Side-chain swaps in a minibinder against GH14654p

The binder covers a mostly helical surface of GH14654p, a protein from Brachycera. Part of this surface mixes polar and aliphatic residues, and part is rich in aromatic rings. All structures and outcomes here are computed, and none is measured.

Target sequence: MSSSGIVLYGTDLSPCVRTVKLTLKVLNLDYEYKEVNLQAGEHLSEEYVKKNPQHTVPMLDDNGTFIWDSHAIAAYLVDKYAKSDELYPKDLAKRAIVNQRLFFDASVIYASIANVSRPFWINGVTEVPQEKLDAVHQGLKLLETFLGNSPYLAGDSLTLADLSTGPTVSAVPAAVDIDPATYPKVTAWLDRLNKLPYYKEINEAPAQSYVAFLRSKWTKLGDK

Starting binder, 88 residues: SARERYRRLLKAQYLRYERYRELYDAAAGDGERQEEIAQAFTADLEQFLADQFPNADTEEDRQMLARLKVQADHRAFLLINEPSAFGQ

Binder helix 1 lies along the target stretch from N37 to V49. Binder helix 3 spans target F120 to N123 and reaches target A212 and F213. Each variant makes one swap in the running best, which at first is the starting binder.

1. F77H replaces a helix 3 phenylalanine that rests against target A212 and F213. The variant underperforms in silico by a wide margin and is dropped. It cannot be placed reliably on the target, so its contacts are unknown. The starting interface may depend on this hydrophobic ring too much to accept a smaller, more polar one.

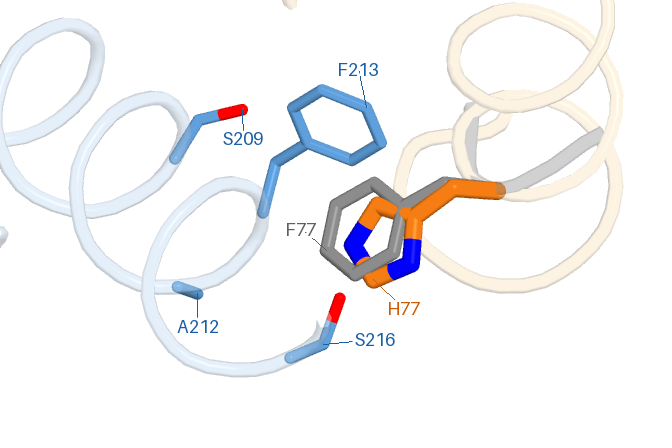
F77H overlaid on the earlier design's pose, with the old side chain gray, the new one orange, and target S209, A212, F213 and S216 blue. The close-ups each come from a single predicted structure, whose polar contacts are dashed; the text goes by what most predictions agree on, which may be fewer bonds.

2. H74F changes a helix 3 histidine that touches target W121 and F213. The swap is predicted to strengthen binding and joins the running best. F74 keeps both partners and adds target L13 and Y210, while binder Q71 now meets target W121 and binder D73 meets target F213. A nonpolar ring probably fills this aromatic hollow better than histidine does.

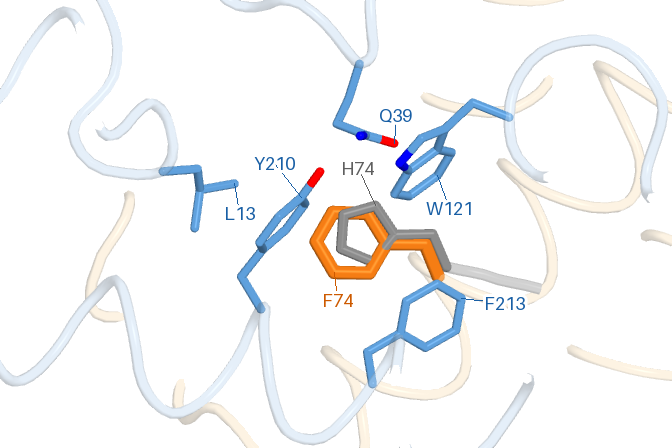
H74F among target L13, Q39, W121, Y210 and F213.

3. V70P alters a helix 3 valine lying against target F120 and W121. Predicted binding is much weaker, and V70 stays. No dependable bound arrangement emerges. Proline lacks the backbone NH needed for helical hydrogen bonding, so it may distort the helix that presents the neighbouring interface residues.

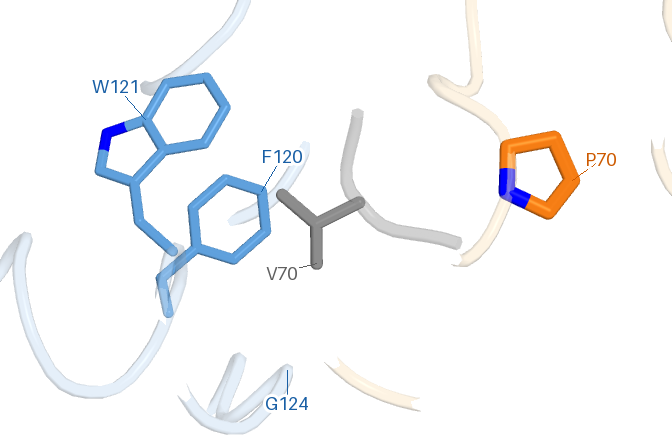
V70P overlaid on the earlier design's pose, beside target F120, W121 and G124.

4. V70I lengthens the same valine, next to target F120 and W121, by one carbon. This variant underperforms heavily in silico and is set aside. I70 retains both partners and also reaches target G124, so lost contacts do not explain the result. The space may be too tight for the extra bulk.

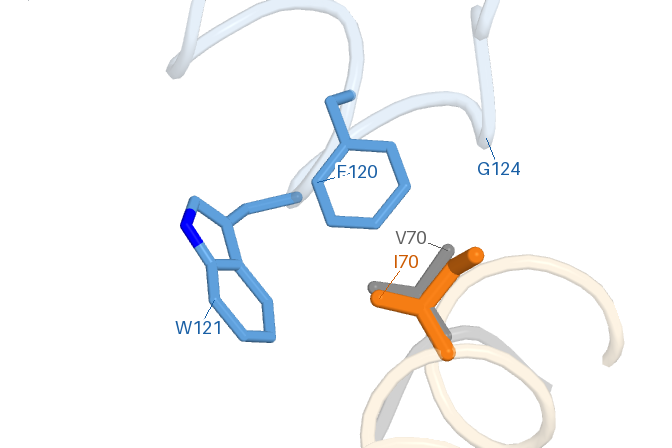
V70I beside target F120, W121 and G124.

5. F74K puts lysine in place of the ring that touches target L13, W121, Y210 and F213. The swap is predicted to weaken binding greatly, and F74 is kept. K74 holds only target W121 and F213. Binder F86 gains target L13, but binder L10, Q63 and Q71 lose their respective links to target A40, N123 and W121. Burying a charge among hydrophobic side chains is the likely cost.

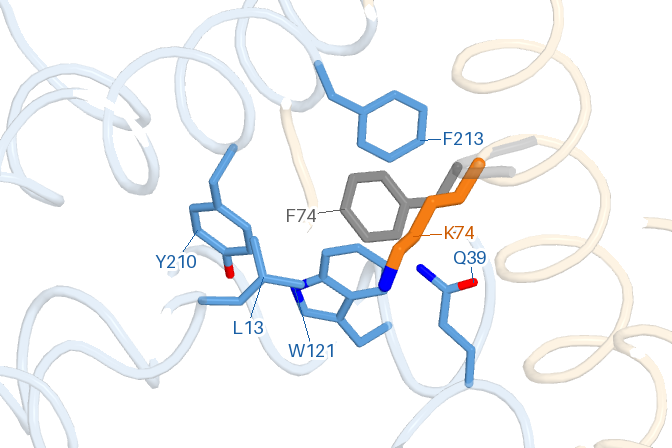
F74K among target L13, Q39, W121, Y210 and F213.

6. Y6E exchanges a helix 1 tyrosine that leans on target L44 for glutamate. The variant underperforms in silico and is not kept. E6 still touches target L44, but binder L10 trades target Q39 for G41. Binder R7 loses its hydrogen bond to the target G41 backbone, as does binder Q63 to target N123. The ring probably covers the leucine better than a carboxylate can, helping to seat the helix.

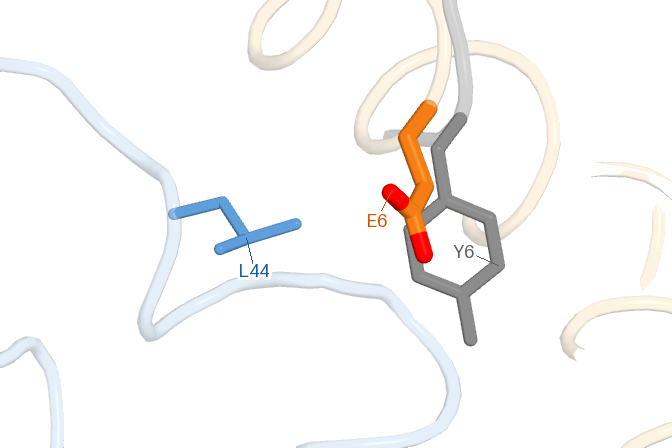
Y6E next to target L44.

7. R75Q replaces a helix 3 arginine that lies against target Q39 and hydrogen-bonds to it. The variant outperforms in silico, so the running best now carries H74F and R75Q. Q75 only grazes target Q39, and the contacts offer no clear reason for the gain. Perhaps confining and desolvating a long, charged side chain costs more than its hydrogen bond returns.

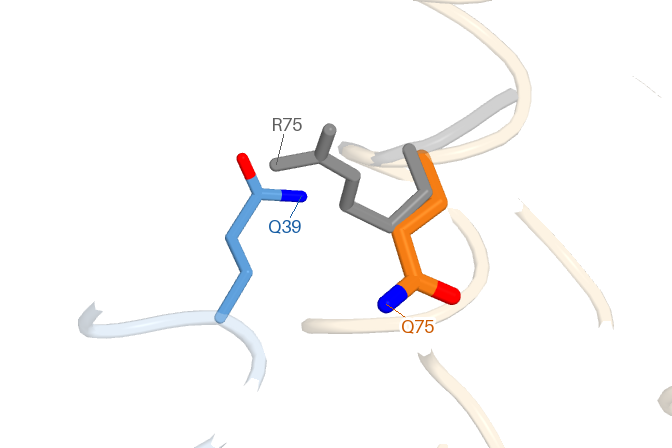
R75Q next to target Q39.

8. F74V shrinks the side chain that now contacts target L13, Q39, W121, Y210 and F213. Predicted binding weakens, and the swap is discarded. V74 keeps target Q39, W121 and F213 but misses L13 and Y210, and binder Q71 separates from target W121. Hydrophobicity alone seems insufficient here without the reach of a large ring.

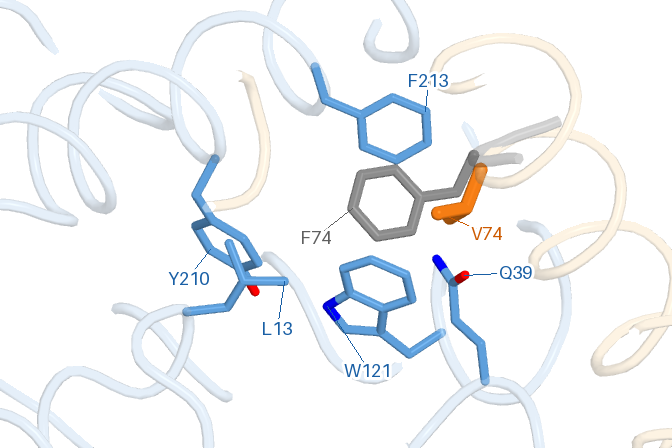
F74V among target L13, Q39, W121, Y210 and F213.

9. F77H is made again, now in a design where F77 touches target S209, A212 and F213. The variant performs about level with the running best in silico, and F77 stays. H77 remains against target F213 and hydrogen-bonds to target S209, including its backbone. These bonds may offset the lost nonpolar contact. The contrast with variant 1 suggests that the interface carrying H74F and R75Q is more forgiving.

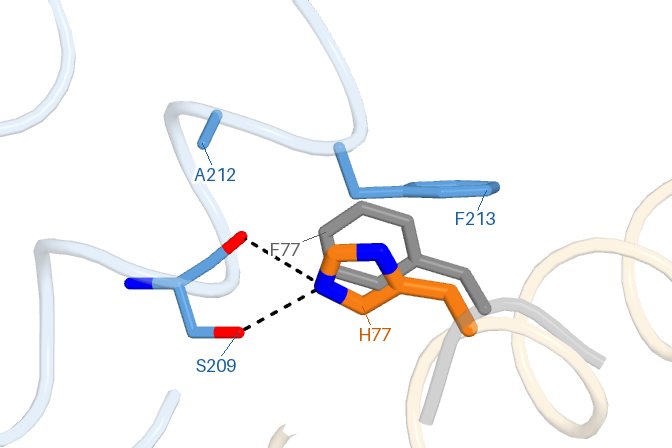
F77H beside target S209, A212 and F213.

10. Y17K changes a helix 1 tyrosine that has no lasting contact with the target. Predicted binding is essentially unchanged, and the swap is not adopted. K17 also stays clear of the target, although binder Q75 settles against target Q39. This position probably lies outside the working interface.

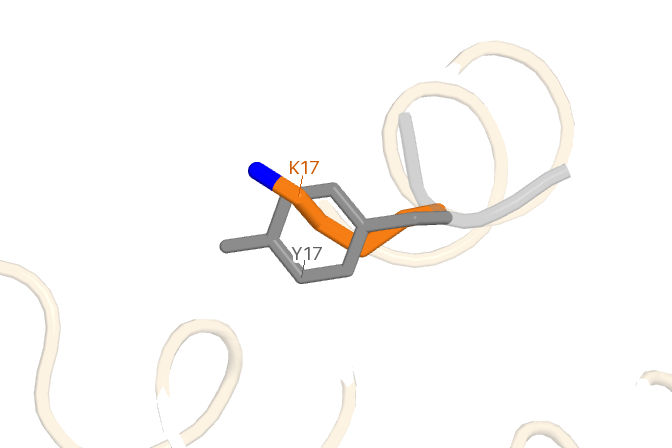
Y17K, with no target residue near enough to draw.

11. R3Q replaces an arginine near the start of helix 1 that touches target L44 and V49. The result in silico is roughly a tie, so R3 remains. Q3 keeps target L44 and gives up V49, suggesting that neither that contact nor the positive charge contributes much.

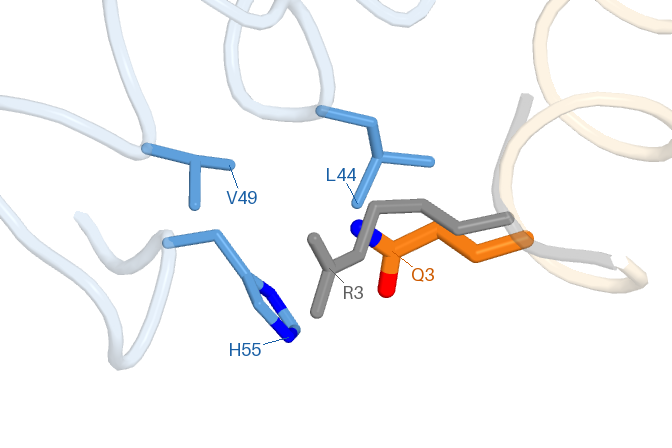
R3Q near target L44, V49 and H55.

12. F74Y adds a hydroxyl to the ring set among target L13, Q39, W121, Y210 and F213. Binding is predicted to stay about the same, and the running best keeps F74. Y74 touches all the same residues. The shared six-membered ring appears to do the work, with the hydroxyl tolerated but adding no evident benefit.

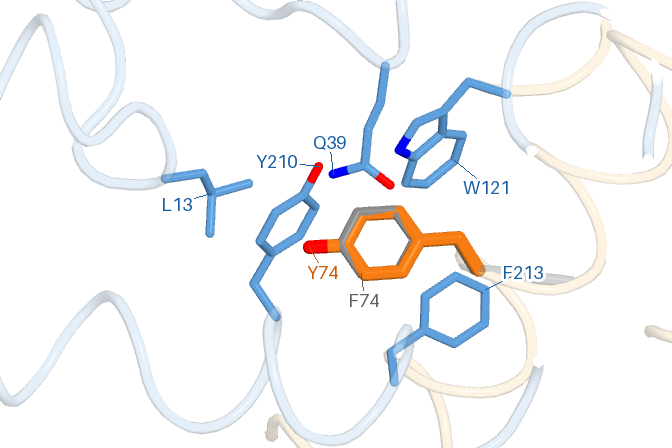
F74Y among target L13, Q39, W121, Y210 and F213.

13. E82K reverses the charge of a binder loop residue that touches and hydrogen-bonds to target S209. The variant roughly matches the running best in silico and is not carried forward. K82 finds no stable partner on the target. The original hydrogen bond may be worth little because water can readily replace it.

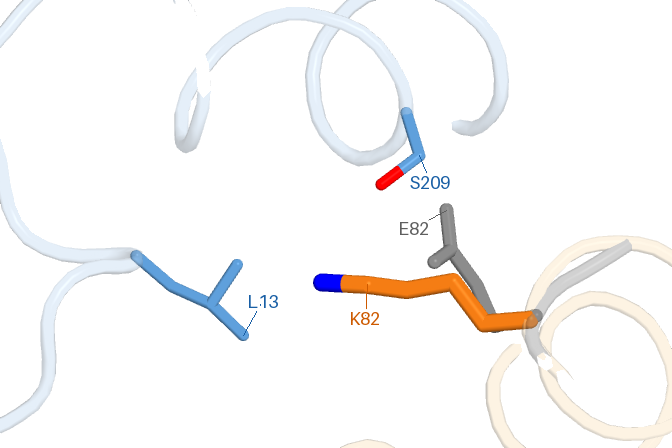
E82K near target L13 and S209.

14. F77L substitutes leucine for the ring against target S209, A212 and F213. This swap is predicted to weaken binding and is dropped. L77 reaches only target F213, which binder D73 no longer touches, while binder F86 picks up target S209. Leucine may fall short because it offers neither the broad face of phenylalanine nor the hydrogen bonds that histidine makes in this background.

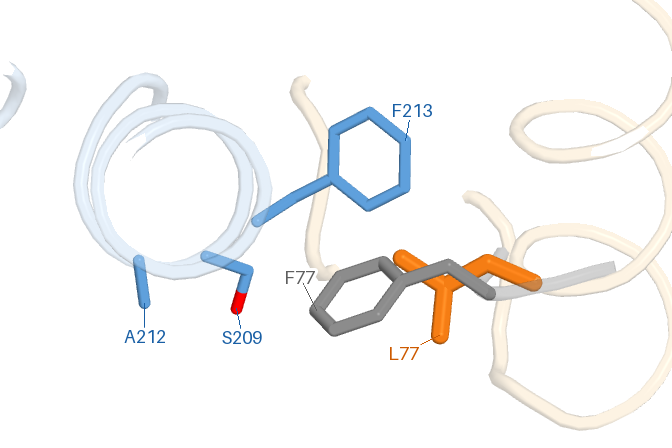
F77L beside target S209, A212 and F213.

15. R67H changes a helix 3 arginine that lies along target I122. The variant underperforms in silico, leaving R67 in place. H67 still touches target I122 and adds a hydrogen bond to its backbone. However, binder Q71, D73 and F74 lose packing with target W121, K217 and Y210, respectively. Accommodating the shorter residue may shift helix 3, at a cost that outweighs the new bond.

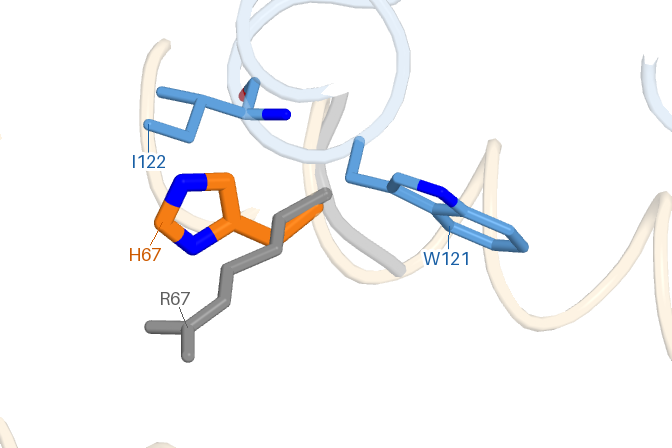
R67H beside target W121 and I122.

16. V70A trims the valine that meets target F120 and W121. Predicted binding holds about steady, and V70 is retained. A70 touches both rings, and binder Q63 gains contact with target I122. Together with the isoleucine and proline results, which predate R75Q, this suggests a site for a small residue that leaves the helix intact.

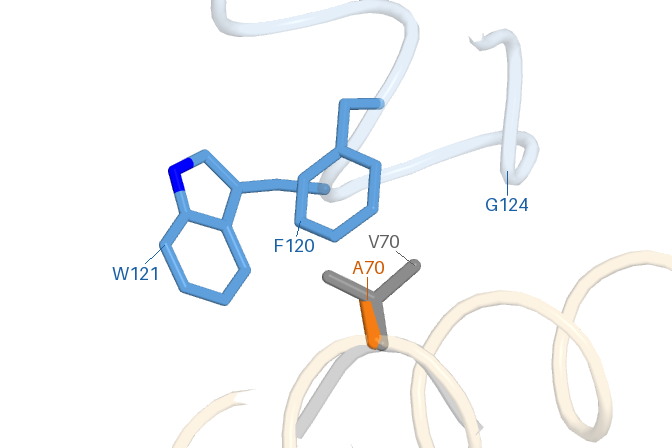
V70A beside target F120, W121 and G124.

17. R3V puts a short, branched side chain where arginine reaches target L44 and V49. It makes no appreciable difference in silico, and the running best stands. V3 has no persistent target contact, which supports the inference that these contacts are dispensable.

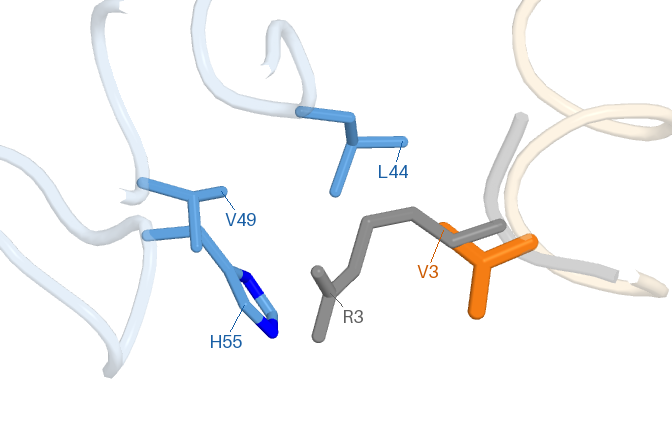
R3V near target L44, V49 and H55.

18. R3S gives a small polar side chain to the same position, where arginine contacts target L44 and V49. The variant comes out about even in silico and is not adopted. S3 does not engage the target steadily, and binder R7 loses its packing against target G41. With glutamine, valine and serine all tolerated, this side chain seems to matter little.

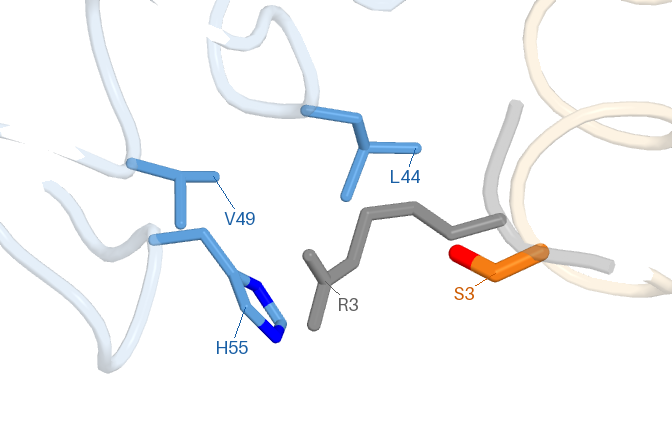
R3S near target L44, V49 and H55.

The best design overall carries H74F and R75Q. It outperforms the starting binder in silico by a large margin, and its interface is predicted with confidence.

Final sequence: SARERYRRLLKAQYLRYERYRELYDAAAGDGERQEEIAQAFTADLEQFLADQFPNADTEEDRQMLARLKVQADFQAFLLINEPSAFGQ

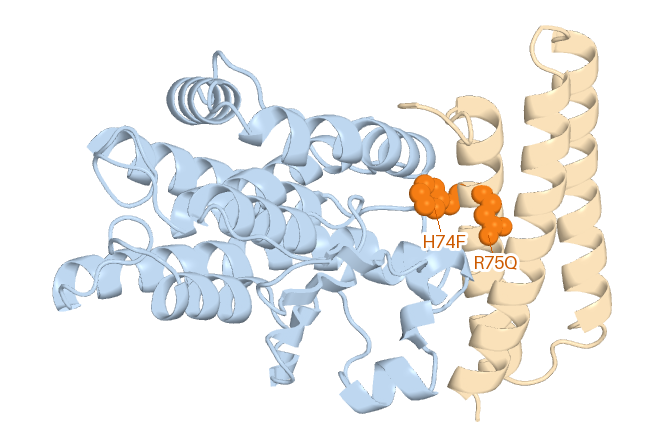
The final complex, with the target pale blue, the binder pale orange, and the H74F and R75Q side chains as orange spheres.

The predictions favor a binder whose helix 3 fits closely against the target's aromatic residues. Binder position 74 calls for phenylalanine or tyrosine, spanning target L13, W121, Y210 and F213. Histidine and valine do less well there, and lysine far less well. At binder position 77, phenylalanine against target A212 and F213 is the most dependable choice, since leucine underperforms and histidine is tolerated only in the improved background. Binder position 70, facing target F120 and W121, suits valine or alanine, while isoleucine and proline are strongly disfavored.

Around this core, the predictions prefer arginine to histidine at binder position 67, and glutamine to arginine at 75. On helix 1, they prefer binder Y6 to glutamate against target L44. Binder R7, L10 and Y14 also contact that stretch of the target, and binder D73 forms a salt bridge with target K217, but no swap tests them. Binder positions 3, 17 and 82 accept the swaps tried. Overall, the modelled interface rewards well-fitted nonpolar surface more consistently than individual hydrogen bonds, and it disfavors a charge inside the target's aromatic hollow.